Mutating a minibinder against a DsbA-like thioredoxin domain

The surface this binder covers is a patchwork of helices and loops, with aromatic rings and methionines alongside polar groups and exposed backbone. It belongs to a DSBA-like thioredoxin domain-containing protein from Gammaproteobacteria. Every structure and binding outcome here is computed, and nothing has been measured.

Target sequence: MVKVHYFYDPMCGWCYGATSLVEVLAAHPDIDITMHAGGMIERRPMNDSFKAMAREHDAHIAAMTGQVFSQAYKARLGSEQSIILDSLVTSQAVATMQQRYGLGIDMLKAVQHAHFYLALDVSVQKVLTEIANQLLPTSQNIELFSNAVDIKQHITQSHDLMNQWMVQGFPTFIIEHQGLEHRIEHNRYYNNTTMWQAHLDQIIHQIHERNVDAQIYNDID

Starting binder, 66 residues: GLKEVLQKMLKHGLLFWKAFKMDEFFDAIDMLEEVIDKFENGELSEEEAEELTQKIEKMFNEMFAQ

Predicted complex (target, then binder):
Amino acid sequence: MVKVHYFYDPMCGWCYGATSLVEVLAAHPDIDITMHAGGMIERRPMNDSFKAMAREHDAHIAAMTGQVFSQAYKARLGSEQSIILDSLVTSQAVATMQQRYGLGIDMLKAVQHAHFYLALDVSVQKVLTEIANQLLPTSQNIELFSNAVDIKQHITQSHDLMNQWMVQGFPTFIIEHQGLEHRIEHNRYYNNTTMWQAHLDQIIHQIHERNVDAQIYNDID
Amino acid sequence: GLKEVLQKMLKHGLLFWKAFKMDEFFDAIDMLEEVIDKFENGELSEEEAEELTQKIEKMFNEMFAQ
């Protein structure tokens, strides 16, 4: 069992583009994912001048990853409607669902889908609570934000690790085994989960052969 | 012009949209948009607007030069 540290932000379009890669990681029998919210942006309306350029950038992400940004979301970017960005409340929802139920990856995917596809305002706690309730086996009215994760402390810890491991952006994947760590390069595997799976299997195999050497030749090499 | 500086800053910020804490980027954009608005409303002279724009641009470049 090896640990993969996933540095992410629910508002980051590239993290949404990486959904299929994260699904392979989460399904891997030899991988244990630890999620680290990066706190990319505190609650604020998206700048109107920036909205037009974000639309072009999201089209690039879609072309590279095969991920779908809906026409409804694109219409919001092209309109005068405010789009509220909030990495803290969205990450708090994800981290709390991970802590309570082990559903952090599922919650992240659902929040990203709500924001980038359903064009919902995920900065609203009621919206996040509805998403969380739908992920549970029996639709329960949980109090998601009662005794929720201290997200500012969580983000501070993420930033400490990002500084220690030279993590500069999202998404980032760091594989760790027996105190050795190295970055898993993921960019070339967008739209190719078969090769992504094979790449992960190769890294894990090399870790077991070396017994203590976690350096993957592709990331440090 | 002032709007040209705004477009350059927006394009530059887009390159870092995944890699950088974006609050400071948006703060700089908001400051420049305020300068543009005040100049167009006659609240700033051309010289005052250019001086403020240069200060904002310097702050922005230092933010992304490291």
């Amino acid at each position: 069992m090896v640990k993969v540290h996933y540095f992410y932000d629910p508002m980051c379009g590239w993290c949404y583009g990486a959904t299929s890669l994260v699904e392979v990681l989460a399904a891997h029998p030899d991988i244990d994912i630890t999620m680290h919210a990066g706190g990319m942006i505190e609650r604020r309306p998206m700048n109107d001048s920036f909205k037009a350029m974000a639309r072009e950038h999201d089209a690039h992400i879609a072309a590279m990853t095969g991920q779908v940004f809906s026409q409804a979301y694109k219409a919001r970017l092209g309109s005068e409607q405010s789009i509220i960005l909030d990495s803290l409340v969205t990450s708090q929802a994800v981290a709390t669902m991970q802590q309570r139920y082990g559903l952090g990856i599922d919650m992240l995917k659902a929040v990203q889908h709500a924001h980038f596809y359903l064009a919902l305002d995920v900065s609203v706690q009621k919206v996040l609570t509805e998403i969380a309730n739908q992920l549970l086996p029996t639709s329960q009215n949980i109090e998601l934000f009662s005794n929720a994760v201290d997200i500012k402390q969580h983000i501070t810890q993420s930033h400490d690790l990002m500084n220690q491991w030279m993590v500069q952006g999202f998404p980032t994947f760091i594989i760790e085994h027996q105190g050795l760590e190295h970055r898993i390069e993921h960019n070339r595997y967008y739209n190719n989960t078969t090769m992504w799976q094979a790449h992960l299997d190769q890294i894990i195999h090399q870790i077991h052969e070396r017994n203590v050497d976690a350096q993957i030749y592709n990331d440090i090499d | 012009g002032l709007k040209e500086v705004l477009q350059k800053m927006l394009k530059h910020g887009l390159l870092f949209w995944k890699a950088f804490k974006m609050d400071e980027f948006f703060d700089a954009i908001d400051m420049l948009e305020e300068v543009i608005d005040k100049f167009e409303n006659g609240e700033l002279s051309e010289e005052e607007a250019e001086e403020l724009t240069q200060k904002i641009e310097k702050m922005f470049n230092e933010m992304f030069a490291q």

The binder faces the target with its first two helices and the loop between them. All mutations are in the binder, and each variant is compared with the working design, meaning the best one so far.

Variant 1. Aspartate 30 goes to glutamate and glutamate 33 to arginine, both in helix 2. Asp30 forms a salt bridge with target Arg44 and a hydrogen bond with Asn47, while Glu33 hydrogen-bonds to target Asn47 and Ser49. With these mutations, the modelled binder appears to bind far less tightly. No reliable pose emerges. Longer side chains may fit this polar patch poorly, though either mutation could be responsible.

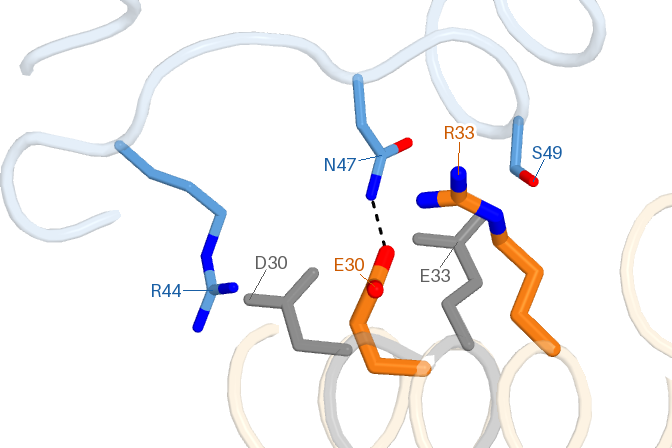
Aspartate 30 to glutamate and glutamate 33 to arginine near target Arg44, Asn47 and Ser49, with old side chains gray, new ones orange and target residues blue. Only one of the repeated predictions is pictured each time, with dashes for its possible hydrogen bonds; the text goes by what most predictions agree on, which may be fewer bonds.

Variant 2. Tryptophan 17 to aspartate changes a loop residue that rests against target Phe50 and His57. One would expect this variant to bind more weakly than the working design. Its placement is uncertain. Replacing a broad ring with a small charged group probably sacrifices hydrophobic contact, and aspartate is costly to bury.

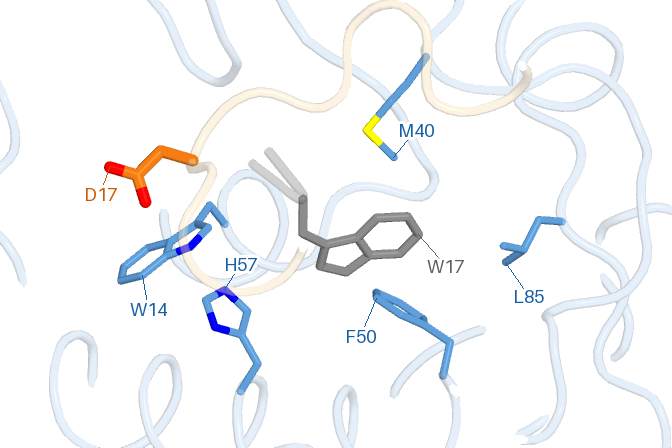
Tryptophan 17 to aspartate, overlaid on the earlier pose, with target Phe50, His57 and Leu85.

Variant 3. Leucine 10 to alanine in helix 1 is paired with lysine 18 to valine in the loop. Leu10 contacts target Ser49, Phe50 and Met53; Lys18 lies against target Trp14 and makes a backbone hydrogen bond with Phe170. In this model, the pair leaves the binder worse at binding, with no dependable pose. Both replacements are shorter, so either may fall short of its partners.

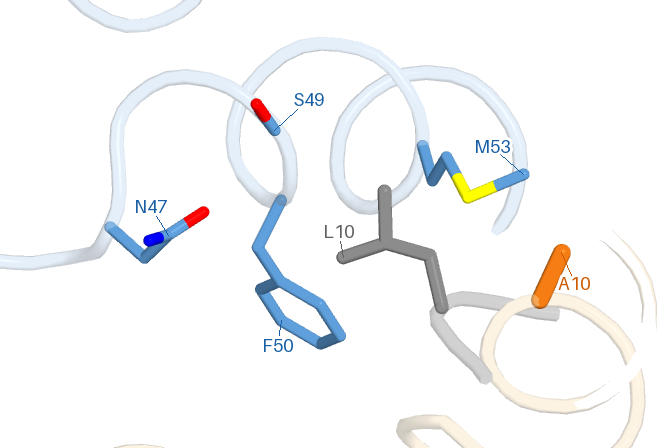
Leucine 10 to alanine, overlaid on the earlier pose, with target Ser49, Phe50 and Met53.

Variant 4. Phenylalanines 20 and 26 both go to tyrosine. Phe20, in the loop, only grazes target Met40 and Gln168, while Phe26 in helix 2 sits against target Arg44, Asn47 and Phe50. With the added hydroxyls, predicted binding is less tight. The model cannot place the binder confidently. A hydroxyl with no hydrogen-bond partner at either site could account for this.

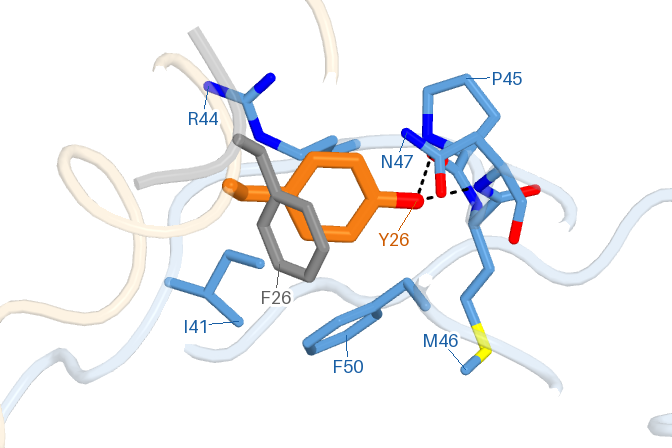
Phenylalanine 26 to tyrosine among target Arg44, Asn47 and Phe50.

Variant 5. Leucine 10 to asparagine comes with phenylalanine 20 to isoleucine. Leu10 covers target Ser49, Phe50 and Met53, and Phe20 has only glancing contacts. One would expect this variant to bind more weakly. The pose is again unresolved. A polar amide seems a poor match for target Phe50 and Met53, but the isoleucine may contribute too.

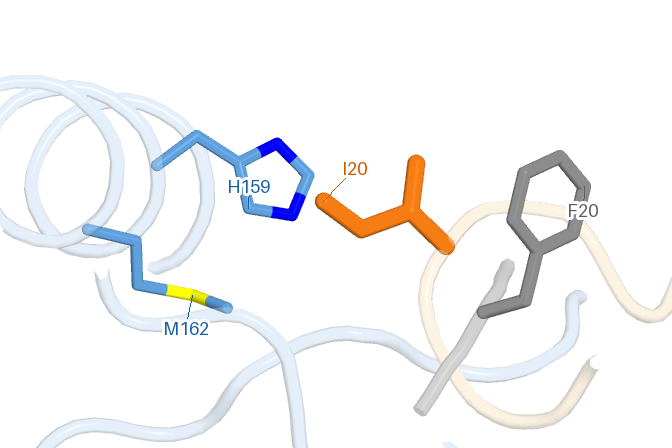
Phenylalanine 20 to isoleucine, overlaid on the earlier pose, with target His159 and Met162.

Variant 6. Glycine 13 goes to alanine in helix 1, and lysine 21 to leucine in helix 2. Gly13 just brushes target Phe50, and Lys21 has no lasting contact with the target. In this model, the binder ends up much worse at binding and has no trustworthy pose. The old contacts do not explain so large an effect, which might instead involve the shape of the intervening loop.

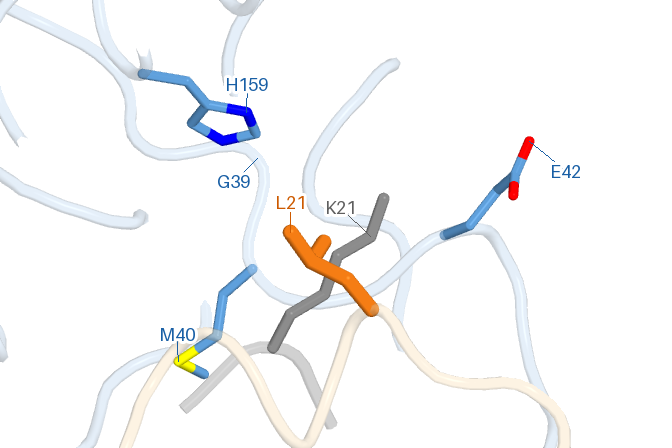
Lysine 21 to leucine near target Met40, Glu42 and His159.

Variant 7. Alanine 19 to threonine and phenylalanine 20 to leucine alter neighbouring loop positions. Ala19 skims target Gln168 and Gly169, and Phe20 skims target Met40 and Gln168. With both mutations, the binder is predicted to bind more tightly, and this becomes the working design. Thr19 remains peripheral, but Leu20 settles against target His159, Met162 and Phe170. Binder Trp17 also gains target Leu85 and binder Met22 gains target Phe50, while binder Asp23 stops packing against target Glu42. Leucine plausibly fits this largely hydrophobic recess better than a flat ring, though its effect cannot be separated from the threonine's.

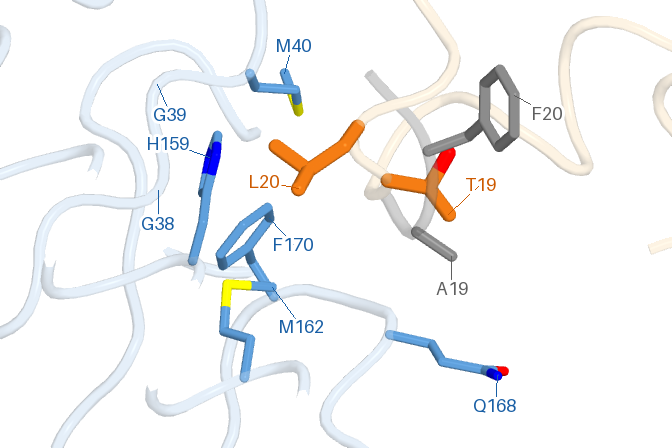
Alanine 19 to threonine and phenylalanine 20 to leucine with target His159, Met162, Gln168 and Phe170.

Variant 8. Glycine 13 goes to phenylalanine and leucine 14 to tyrosine, both in helix 1. Gly13 hardly meets the target, whereas Leu14 spans target Phe50, Met53 and His57. One would expect weaker binding than with the working design. Phe13 now covers target Phe50, Met53, Ala54 and His57, but Tyr14 keeps only His57. Binder Leu10, Lys11 and Trp17 lose target Phe50, Met53 and Met46, respectively. The new rings may displace existing packing more than they add to it.

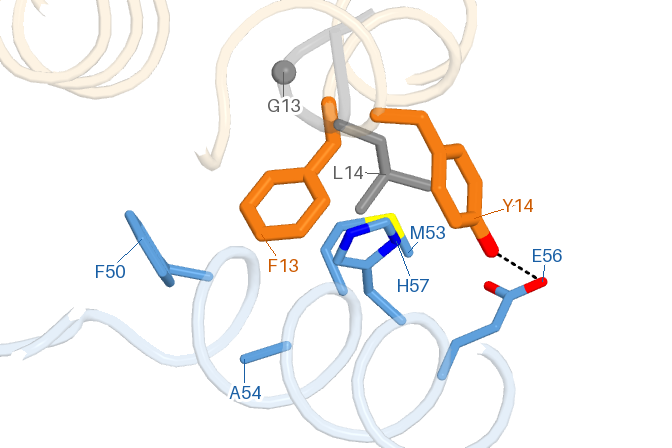
Glycine 13 to phenylalanine and leucine 14 to tyrosine facing target Phe50, Met53, Ala54 and His57.

Variant 9. Leucine 14 to tyrosine is now made alone, replacing the side chain that spans target Phe50, Met53 and His57. In this model, it leaves the binder worse at binding. Tyr14 only brushes target His57, and binder Leu10, Lys11 and Trp17 lose the same contacts as in variant 8. Binder Trp17 moves onto target Met53 and Ala54, and binder Phe25 onto Met53. With these neighbours, the rearrangement apparently does not repay the lost leucine packing.

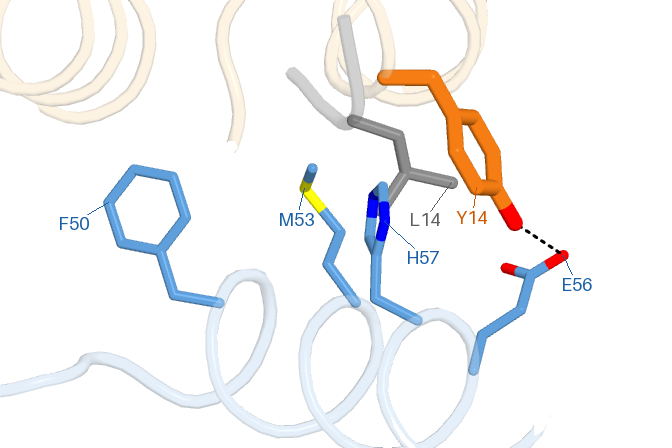
Leucine 14 to tyrosine beside target Phe50, Met53 and His57.

Variant 10. Leucine 10 to phenylalanine accompanies lysine 18 to glutamine. Leu10 currently touches target Ser49 and Phe50, and Lys18 meets target Trp14 and the Phe170 backbone. With this pair, the computed binding is less tight. Phe10 trades target Phe50 for Met53. Gln18 keeps the old contacts, adds target Cys12 and Met40, and hydrogen-bonds to the backbone of target Gly13. Binder Lys11 and Leu14 both lose target Met53, so disturbed helix 1 packing may outweigh those gains. The lost positive charge could also matter.

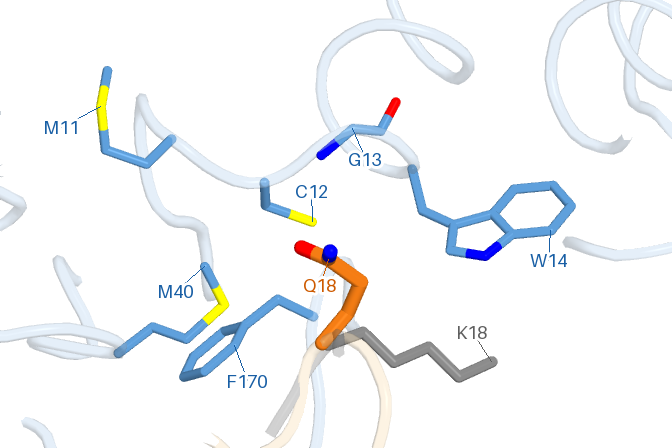
Lysine 18 to glutamine among target Cys12, Gly13, Trp14, Met40 and Phe170.

Variant 11. Glutamine 7 in helix 1 and glutamate 33 both go to arginine. Gln7 lightly touches target Met53, and Glu33 hydrogen-bonds to target Asn47 and Ser49. One would expect this variant to bind far more weakly. No convincing pose is found. Arg33 is shared with variant 1, which casts suspicion on its bulky guanidinium group, although it has a partner mutation each time.

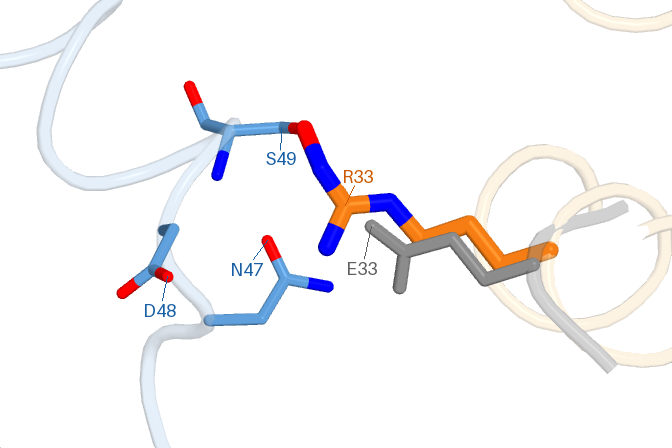
Glutamate 33 to arginine near target Asn47, Asp48 and Ser49.

Variant 12. Threonine 19 goes to isoleucine and phenylalanine 25 to methionine. Thr19 grazes target Met40, Gln168 and Phe170, while Phe25 in helix 2 leans on target Phe50. In this model, the mutations make the binder much worse at binding, and its position is unclear. Flexible methionine may be a poor substitute for ring-to-ring packing, or isoleucine may crowd the loop.

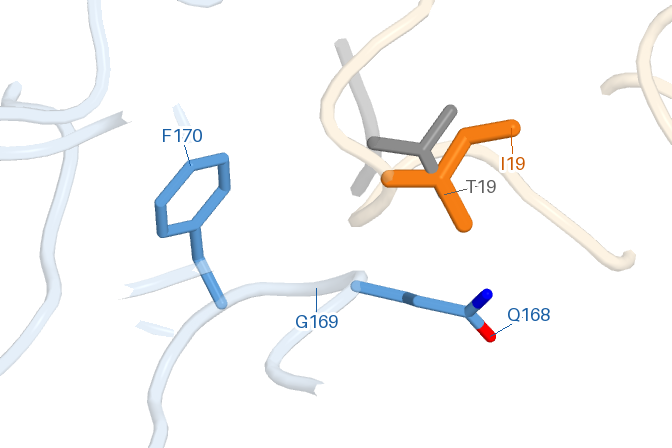
Threonine 19 to isoleucine beside target Gln168, Gly169 and Phe170.

Variant 13. Lysine 18 to arginine changes the loop residue that lies on target Trp14 and pairs its backbone with target Phe170. With arginine here, the modelled binder appears to bind more tightly, and the mutation joins the working design. Arg18 preserves both interactions and adds a side-chain hydrogen bond to the target Phe170 backbone. The likely advantage is a guanidinium that can reach this backbone while keeping a long, positively charged side chain beside the tryptophan ring.

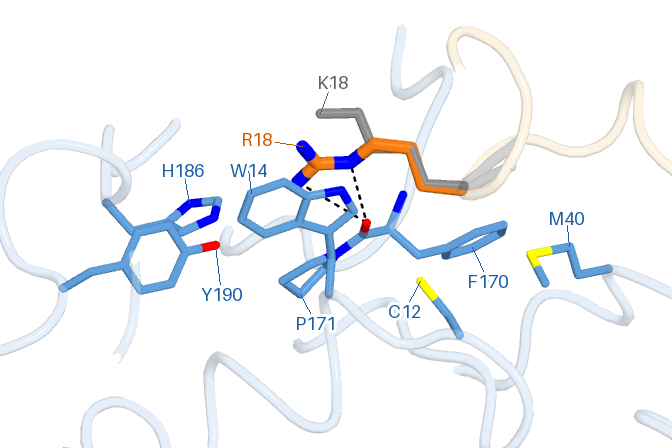
Lysine 18 to arginine with target Trp14, Phe170 and Pro171.

Variant 14. Leucine 20 goes to tyrosine and phenylalanine 26 to leucine. Leu20 nestles among target Gly38, His159, Met162 and Phe170, and Phe26 contacts target Arg44, Asn47, Phe50 and Leu85. One would expect this variant to bind more weakly. Tyr20 gives up target Gly38 and His159 for Gln168, including a backbone hydrogen bond. Leu26 retains only target Arg44 and Phe50, and binder Leu10 and Lys11 lose contacts. Tyrosine may be too long for the recess, but the mutations are not separated here.

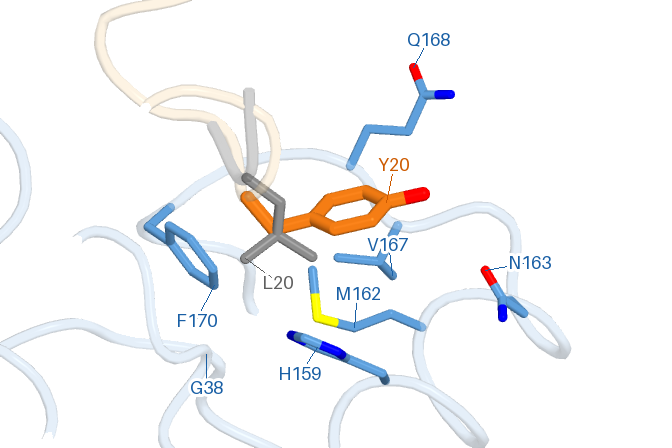
Leucine 20 to tyrosine among target Gly38, His159, Met162, Gln168 and Phe170.

Variant 15. Leucine 10 to tyrosine replaces the helix 1 side chain lying over target Ser49, Phe50 and Met53. In this model, that single mutation leaves the binder far worse at binding. Tyr10 hydrogen-bonds to target Ser49 and still touches Met53, but leaves Phe50. Binder Leu14 loses target Phe50 and Met53, and binder Lys11 loses Met53. The large ring probably pushes helix 1 off this hydrophobic surface, at a cost the hydrogen bond cannot cover.

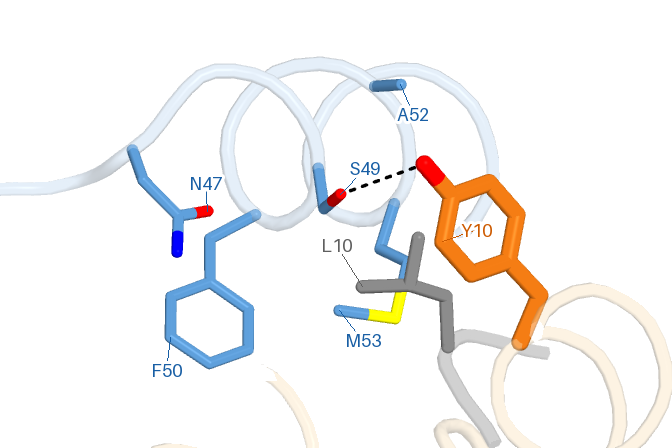
Leucine 10 to tyrosine with target Ser49, Phe50 and Met53.

Variant 16. Phenylalanine 26 to tyrosine comes with aspartate 27 to leucine, next door in helix 2. Phe26 sits among target Arg44, Asn47, Phe50 and Leu85, and Asp27 forms a salt bridge with that same Arg44. With these mutations, predicted binding is much less tight, and no reliable pose remains. Leucine cannot make the salt bridge, a plausible cause, though Tyr26 also features in the predicted loss of variant 4.

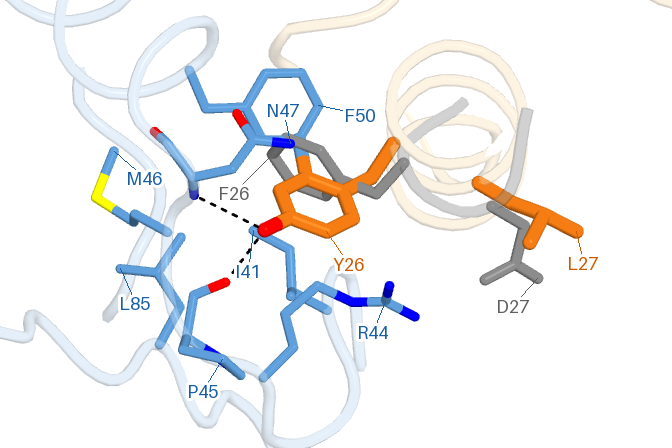
Phenylalanine 26 to tyrosine and aspartate 27 to leucine around target Arg44, Asn47, Phe50 and Leu85.

Variant 17. Leucine 14 to tyrosine is combined with phenylalanine 26 to leucine. Leu14 covers target Phe50, Met53 and His57, and Phe26 meets target Arg44, Asn47, Phe50 and Leu85. One would expect this variant to bind more tightly, and it becomes the working design. Tyr14 merely brushes target His57, and Leu26 keeps target Arg44 and Phe50. Binder Trp17 gains target Met53 and Ala54 and binder Phe25 gains Met53, while binder Leu10 and Lys11 lose contacts. Similar shifts accompany predicted losses in variants 9 and 14, so the contacts do not explain the gain. The mutations may depend on each other, or on Arg18, which variant 9 lacks.

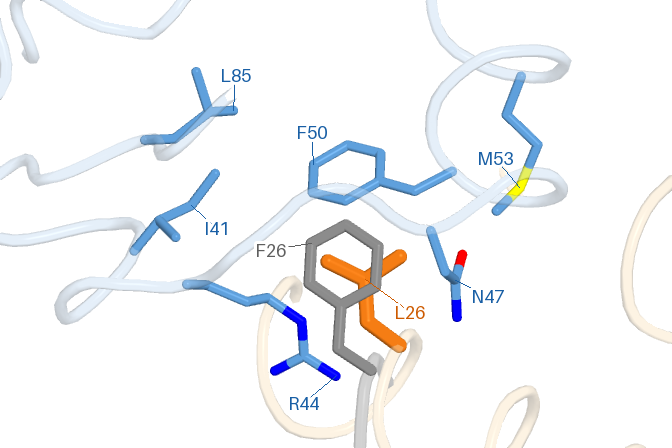
Phenylalanine 26 to leucine among target Arg44, Asn47, Phe50 and Leu85.

Variant 18. Leucine 10 goes to isoleucine and glutamate 33 to lysine. By now Leu10 contacts only target Met53, and Glu33 hydrogen-bonds only to target Ser49. In this model, the pair makes the binder better at binding, and both mutations are kept. Ile10 stays on target Met53, which binder Ile29 now also reaches. Lys33 keeps the hydrogen bond and packs against target Ser49 as well. Either mutation may improve the fit, and positive charge alone seems unlikely to explain the results with Arg33.

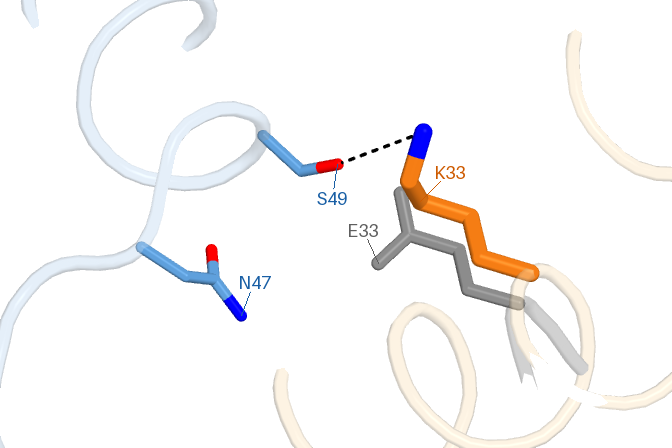
Glutamate 33 to lysine beside target Asn47 and Ser49.

Variant 18 is the best design overall, with a confidently modelled interface and far stronger predicted binding than the start. It carries the new residues Ile10, Tyr14, Arg18, Thr19, Leu20, Leu26 and Lys33.

Final sequence: GLKEVLQKMIKHGYLFWRTLKMDEFLDAIDMLKEVIDKFENGELSEEEAEELTQKIEKMFNEMFAQ

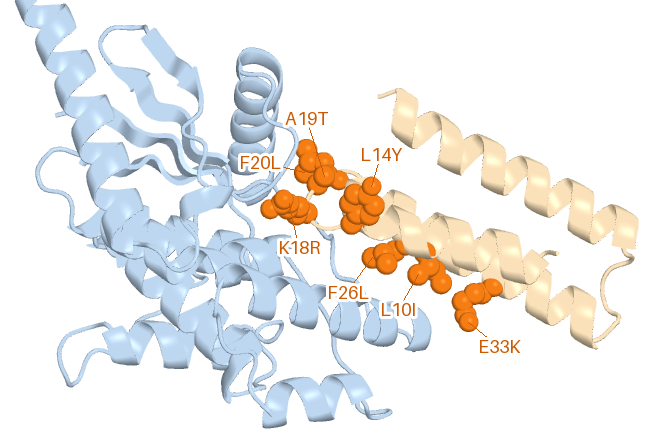
The whole final complex, with the target pale blue, the binder pale orange and side chains that differ from the start as orange spheres.

So what does this target want? The predictions favor hydrophobic cover over target Phe50 and Met53, supplied by binder Ile10, Trp17, Met22, Phe25, Leu26 and Ile29, with Trp17 extending to target Ala54 and His57 and Met22 to target Met40 and Ile41. In the binder loop, they favor arginine at 18, against target Trp14 and Phe170, and leucine at 20, against target His159, Met162 and Phe170. In helix 2, the favored designs all keep Asp23, Asp27 and Asp30 in salt bridges with target Arg44, and the best adds Lys33 at target Ser49.

The clearest things to avoid, judging by single mutations in the model, are tyrosine at binder position 10 and aspartate in place of Trp17. Paired mutations also argue, less directly, against replacing Gly13, Phe25 or Asp27, against tyrosine at 20 or 26, and against arginine at 33. Binder position 10 seems to prefer a medium aliphatic side chain, while Tyr14 is favored only in the design that also carries Leu26 and Arg18.